# A helical minibinder against an AraC effector-binding domain

The binder covers a mostly helical surface of a bacterial AraC effector-binding domain-containing protein, where aromatic and aliphatic side chains lie among acidic and amide groups. All structures and binding outcomes here are computed predictions, not experimental measurements.

Target sequence: MSTQNAQDYEVKAGFEKLDGFTVVGLSVITDNESGADAINQIWEDFFEKQVGQQVEDIRENDFIYAVYSDYEGDHTKPYRFTLGYKLKDAQAAVPDGLHTVVTETADYAMLSAAGEQPKALVEAWTAIWQSDLDRRFTTDFEIYGPRFFEEGLNEILLCIGVNNTEE

Starting binder, 72 residues: MDLFEIWAIKRLVIQIRYHMDKFFSKLPKLSKADEEEREEIIEELIEIFDKIMDLTSELIELLEEIKEEENQ

A model of the two together, with the target as the first chain:
Amino acid sequence: MSTQNAQDYEVKAGFEKLDGFTVVGLSVITDNESGADAINQIWEDFFEKQVGQQVEDIRENDFIYAVYSDYEGDHTKPYRFTLGYKLKDAQAAVPDGLHTVVTETADYAMLSAAGEQPKALVEAWTAIWQSDLDRRFTTDFEIYGPRFFEEGLNEILLCIGVNNTEE
Amino acid sequence: MDLFEIWAIKRLVIQIRYHMDKFFSKLPKLSKADEEEREEIIEELIEIFDKIMDLTSELIELLEEIKEEENQ
Repeated sequence: MSTQNAQDYEVKAGFEKLDGFTVVGLSVITDNESGADAINQIWEDFFEKQVGQQVEDIRENDFIYAVYSDYEGDHTKPYRFTLGYKLKDAQAAVPDGLHTVVTETADYAMLSAAGEQPKALVEAWTAIWQSDLDRRFTTDFEIYGPRFFEEGLNEILLCIGVNNTEE
Repeated sequence: MDLFEIWAIKRLVIQIRYHMDKFFSKLPKLSKADEEEREEIIEELIEIFDKIMDLTSELIELLEEIKEEENQ
């Protein structure tokens, strides 16, 4: 019976094992206390430097990934922020001036931040920081895909690296 | 609150710039396209620009709301 429709294909928040992948783009070292300007600037630079066009032939899809990596500790310490595209081939030669980061193969807590932005994203991160999730602090990432750019949902998916989720 | 309004503007600008980037990436392909490819590319360009127009309208509405709040 039943209604096998778009709702059956919705991604639920939960835990997923994800294989590592390589993102090519622009990078900056920043932190959560002073980093809003740096993150805003990297988005501006991303389009000004036409990163998408530079990697058009080597990227796997049109999704933009924001990757948090190289954590000095927990969420209160510096980290690297990389904004870019996923490579089809992790060993592809990349344009000069662009950086690569590799996400960790790990279990990830996956959360949806949709609707009014940036409020939804800020609230999602705030909840993560205040949570008791057993975070790895290796790599975390946000996915800006069709639900953000095409479908009017303004949805950003957060993938937060966590230690083993099996009991 | 005013900081959230600035970031709401920036979110729309990010979305607009994404679609403009797609538009300009695809536009040069028109000169190299045969008749069938050209028709397909034109349809894609129209679709991209329709999204840009919707986002621009939303941005204008947001700016109008901010303007009215500051006049009170």

Each variant is made from, and compared with, the working design, the best one so far. Mutations always name binder residues.

## The face of the first helix

W7A/Y18W changes two aromatics: W7 lies against target A36 and P118, and Y18 against target F47, I64 and F149. The pair is predicted to be harmless but brings no gain, and is not kept. A7 retains only P118, while W18 adds target E150 and D62, including a hydrogen bond to the D62 backbone. A gain at one site may offset a loss at the other.

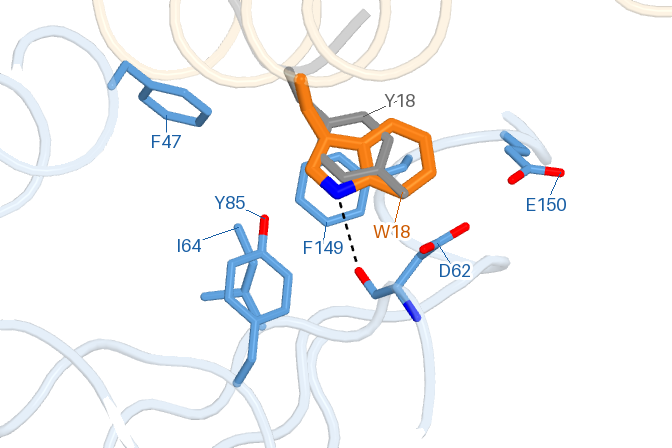
Y18W beside target F47, D62, I64 and F149, with the old side chain gray, the new one orange and target residues blue. Dashes in these pictures mark polar contacts in a single prediction; the discussion ignores those that don't recur across predictions.

R11F replaces an arginine that rests on target Q117 and F148. It is predicted to improve binding and enters the working design. The phenylalanine keeps both partners and reaches target P118 and I156. This largely nonpolar site probably suits a ring better than a charge, which is costly to withdraw from water.

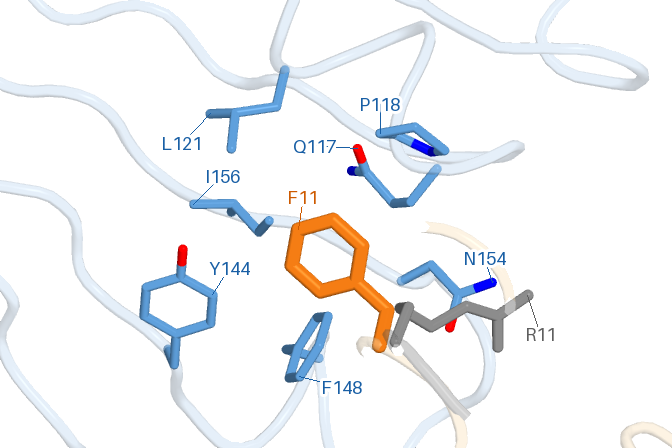
R11F among target Q117, P118, F148 and I156.

Q15K alters a glutamine that touches target F148 and F149 and hydrogen-bonds to N154 and the F148 backbone. Predicted binding stays level, so Q15 remains. Lysine makes the same contacts, suggesting that either long hydrogen-bond donor serves.

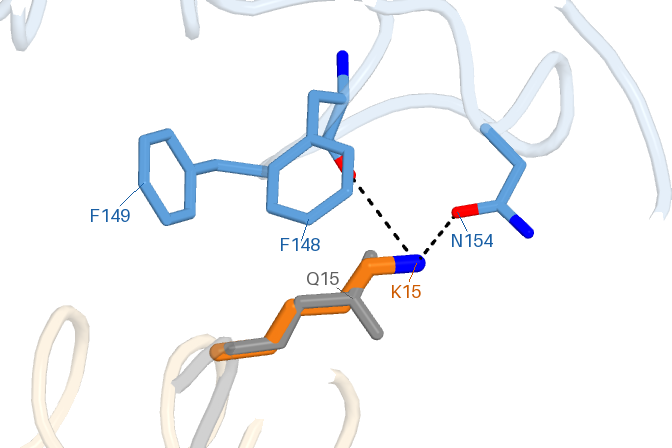
Q15K with target F148, F149 and N154.

F4M exchanges the ring lying on target P118, K119 and V122 for a flexible chain. The mutation is predicted to be neutral and is set aside. Methionine covers the same residues, so nonpolar bulk seems to matter more here than aromaticity.

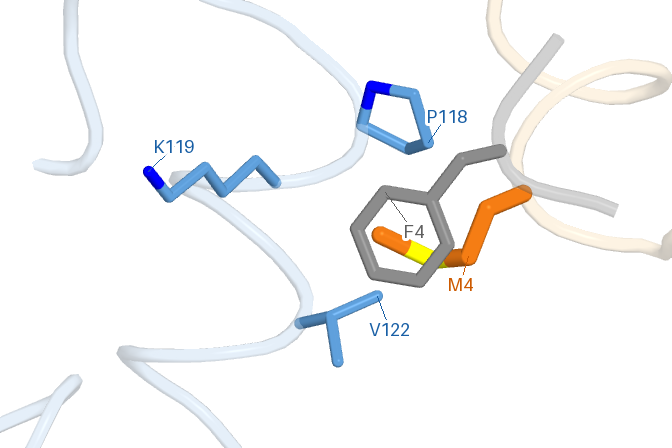
F4M against target P118, K119 and V122.

## Around target F47 and F149

S25L/L55F involves both helices: S25 only grazes target E56, and L55 has no lasting target contact. Together the mutations are predicted to be helpful, and both are carried forward. L25 lies along target Q53 and E56, and F55 reaches target F149. The larger side chains plausibly bury more surface, though their contributions cannot be separated.

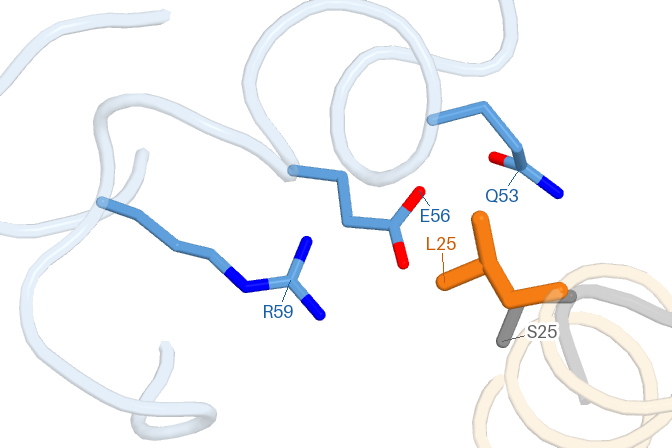
S25L near target Q53, E56 and R59.

Y18Q/D21L replaces the tyrosine, now touching target I64 and F149 and hydrogen-bonded to the D62 backbone, and an aspartate that brushes target F47 and Q53. The variant is predicted to impair binding severely and is dropped. It has no reliable modelled placement, so its contacts cannot be read. Loss of the ring is a likely cause, but D21L may contribute.

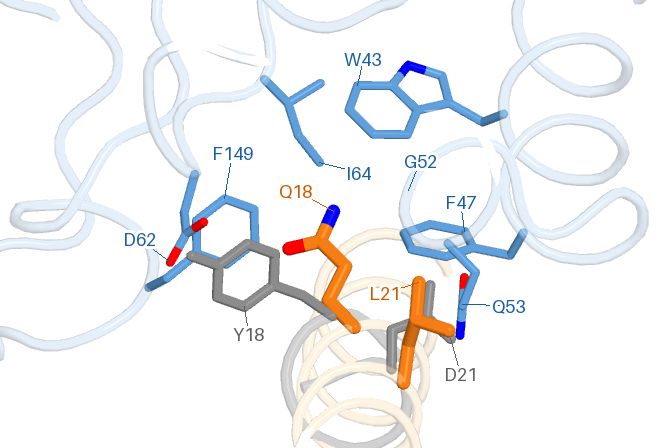
Y18Q/D21L laid onto the earlier design's pose, near target F47, Q53, D62, I64 and F149.

K51Q removes the charge from a second-helix residue leaning on target E150. Little changes in predicted binding, and K51 stays. Glutamine also meets E150, which suggests that this contact needs no positive charge.

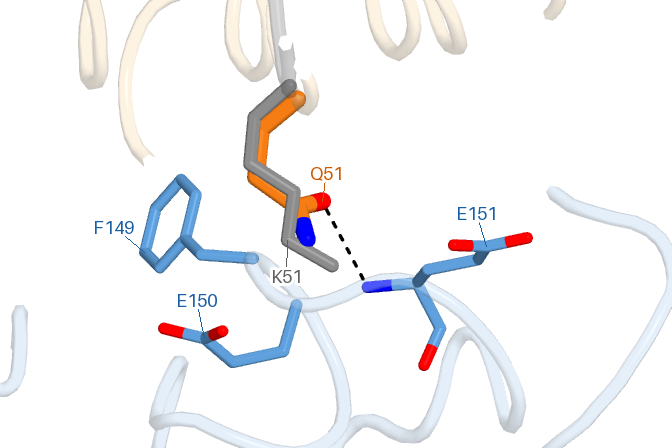
K51Q beside target F149, E150 and E151.

In I14F/Y18H, the isoleucine contacting target W43, F47 and F149 grows, while the tyrosine at target D62, I64 and F149 shrinks. The combination is predicted to be very harmful and is discarded. F14 loses F149; H18 touches F47, D62 and F149 but gives up I64 and the hydrogen bond. Crowding at 14 or a smaller, more polar ring at 18 could be responsible.

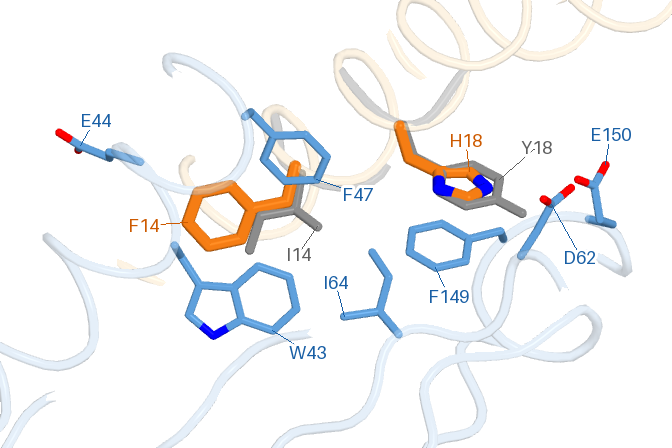
I14F/Y18H with target W43, F47, D62, I64 and F149.

## The acidic side of the target helix

K10S/R17H alters two basic residues. K10 hydrogen-bonds to target N40 and forms a salt bridge with E44, while R17 lies on target F47 and pairs with E48. Predicted binding is sharply impaired, and neither mutation is kept. S10 still bonds to N40 and H17 still meets F47, but both salt bridges disappear, as does the contact of binder F55 with target F149. Lost charge attraction may contribute, although neither mutation can be blamed alone.

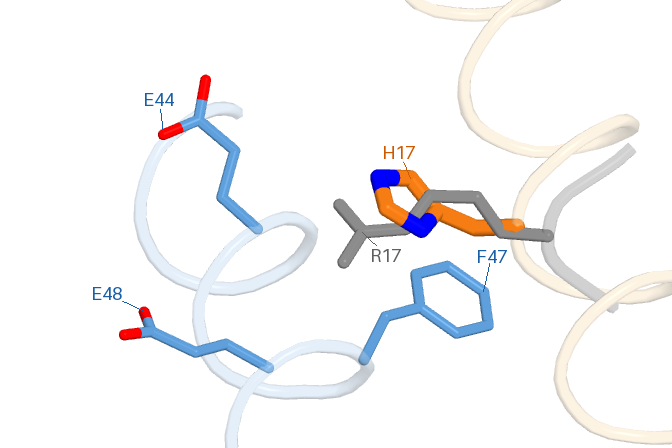
R17H next to target E44, F47 and E48.

## The nonpolar sites at target I64 and I156

Y18L changes only the tyrosine that contacts target I64, F149 and the D62 backbone. This is predicted to be strongly harmful, so Y18 stays. Leucine touches target F47, I64, F148 and F149 but makes no hydrogen bond. Nonpolar contact alone appears insufficient: given the tolerated tryptophan variant, the site probably prefers a large aromatic ring.

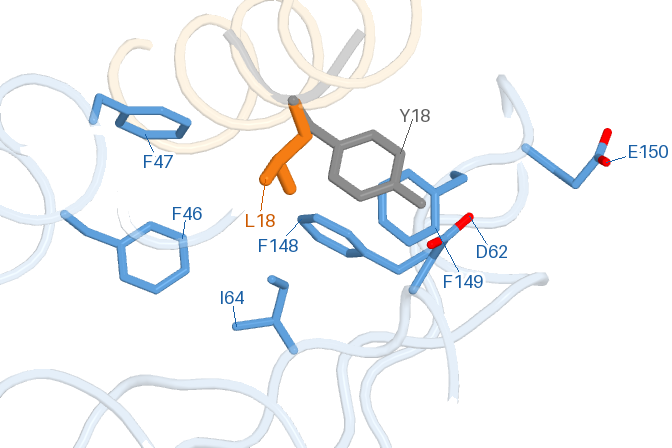
Y18L among target F47, D62, I64, F148 and F149.

A8V/F11Y enlarges an alanine that skims target Q117 and P118, and adds a hydroxyl to the ring set against target Q117, P118, F148 and I156. The pair is predicted to impair binding greatly and is rejected. Both positions keep their partners, so their contacts do not explain the loss. A buried hydroxyl or a crowding valine is possible.

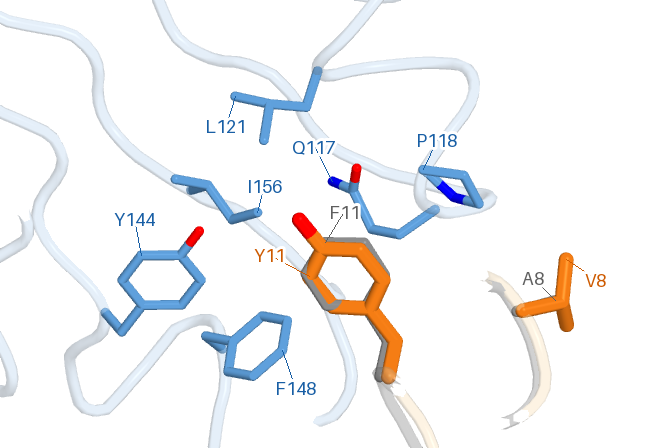
A8V/F11Y near target Q117, P118, F148 and I156.

F11Y/Y18L changes both the ring at target Q117, P118, F148 and I156 and the ring at target D62, I64 and F149. Substantial harm to binding is predicted, and the working design stands. Y11 loses F148 and I156, while L18 again lacks the D62 bond. Y18L is very damaging by itself in the predictions, so the cost of F11Y remains uncertain.

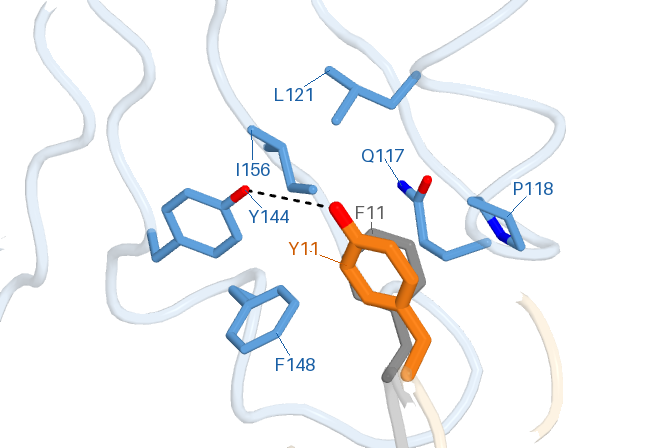
F11Y with target Q117, P118, F148 and I156.

## The rim near target E150, E48 and Q53

H19Q replaces a histidine that hydrogen-bonds to the backbone of target F149. The change is predicted to be harmless, without benefit, and is not adopted. Glutamine preserves that bond and adds one to target E150, which may do little more than replace a bond to water.

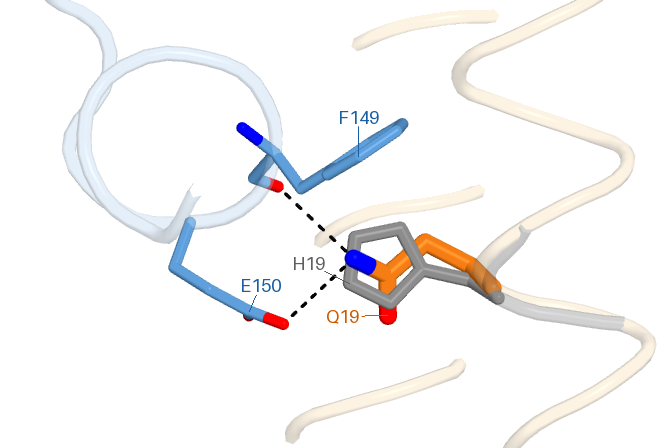
H19Q beside target F149 and E150.

F24D/K51Y replaces a phenylalanine with no persistent target contact and the lysine on target E150. Binding is predicted to improve, and both mutations join the working design. D24 just reaches target Q53, and Y51 rests on E150. Binder Y18 and D21 gain contact with target F47, while the Y18 bond to target D62 disappears, suggesting that it is dispensable. Broader packing at 51 or a more water-compatible residue at 24 could account for the gain.

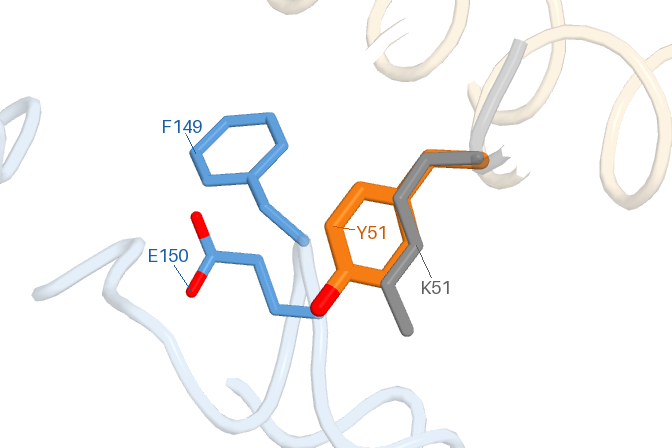
K51Y against target F149 and E150.

R17S/I41L shortens the arginine on target F47 and changes a second-helix residue without a regular target partner. The predicted effect is neutral, and the pair is left out. S17 still touches F47, and L41 stays off the interface. Arginine thus seems unnecessary here, hinting that the K10S/R17H penalty comes from losing K10 or from histidine in particular.

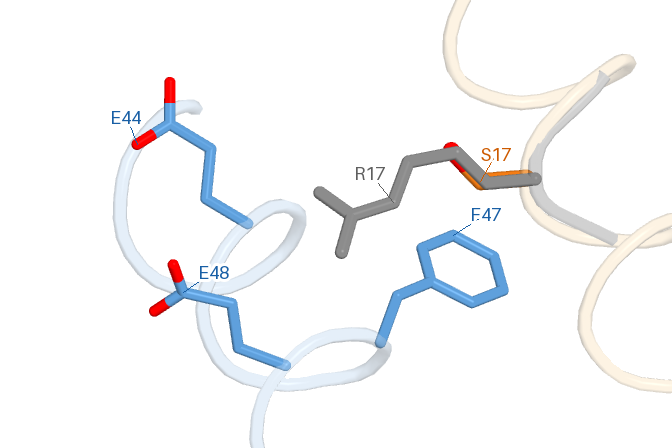
R17S near target E44, F47 and E48.

D24Q replaces the aspartate in glancing contact with target Q53. Binding is predicted to be about the same, so D24 is retained. Glutamine makes no sustained target contact, and a negative charge here appears unimportant.

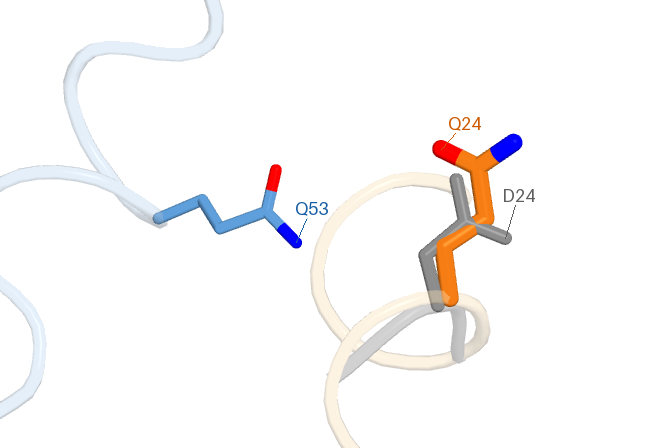
D24Q beside target Q53.

## The whole interface

The best design overall carries R11F/F24D/S25L/K51Y/L55F. It is predicted to bind far better than the starting binder, and its interface is modelled with confidence.

Final sequence: MDLFEIWAIKFLVIQIRYHMDKFDLKLPKLSKADEEEREEIIEELIEIFDYIMDFTSELIELLEEIKEEENQ

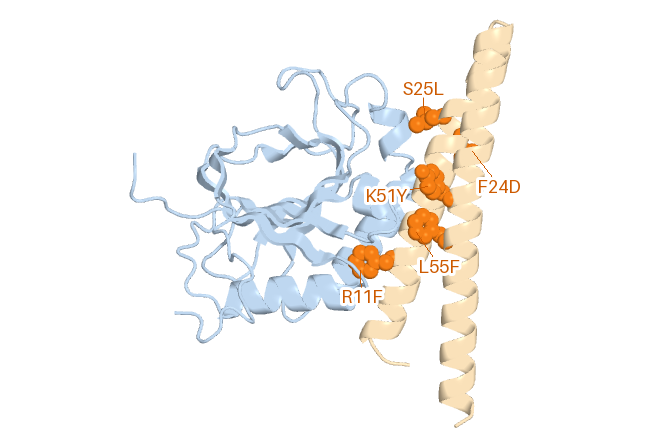
The final complex, with the target pale blue, the binder pale orange and side chains that differ from the start as orange spheres.

The predictions favor a first helix that presents a nonpolar stripe: phenylalanine at 11 against target P118, Y144, F148 and I156, isoleucine at 14 on target W43 and F47, and a large aromatic at 18 among target F47, I64 and F149. Position 4 accepts phenylalanine or methionine, while the hydrogen-bond donors tried at 15 and 19 all reach the target backbone. At the edges, L25, F55, Y51 and a polar residue at 24 are favored, though their gains come from paired mutations.

The clearest things to avoid are arginine at 11 and a smaller side chain at 18. Combined mutations also argue, less directly, against tyrosine at 11 with valine at 8, phenylalanine at 14, and removing the positive charges at 10 and 17 together.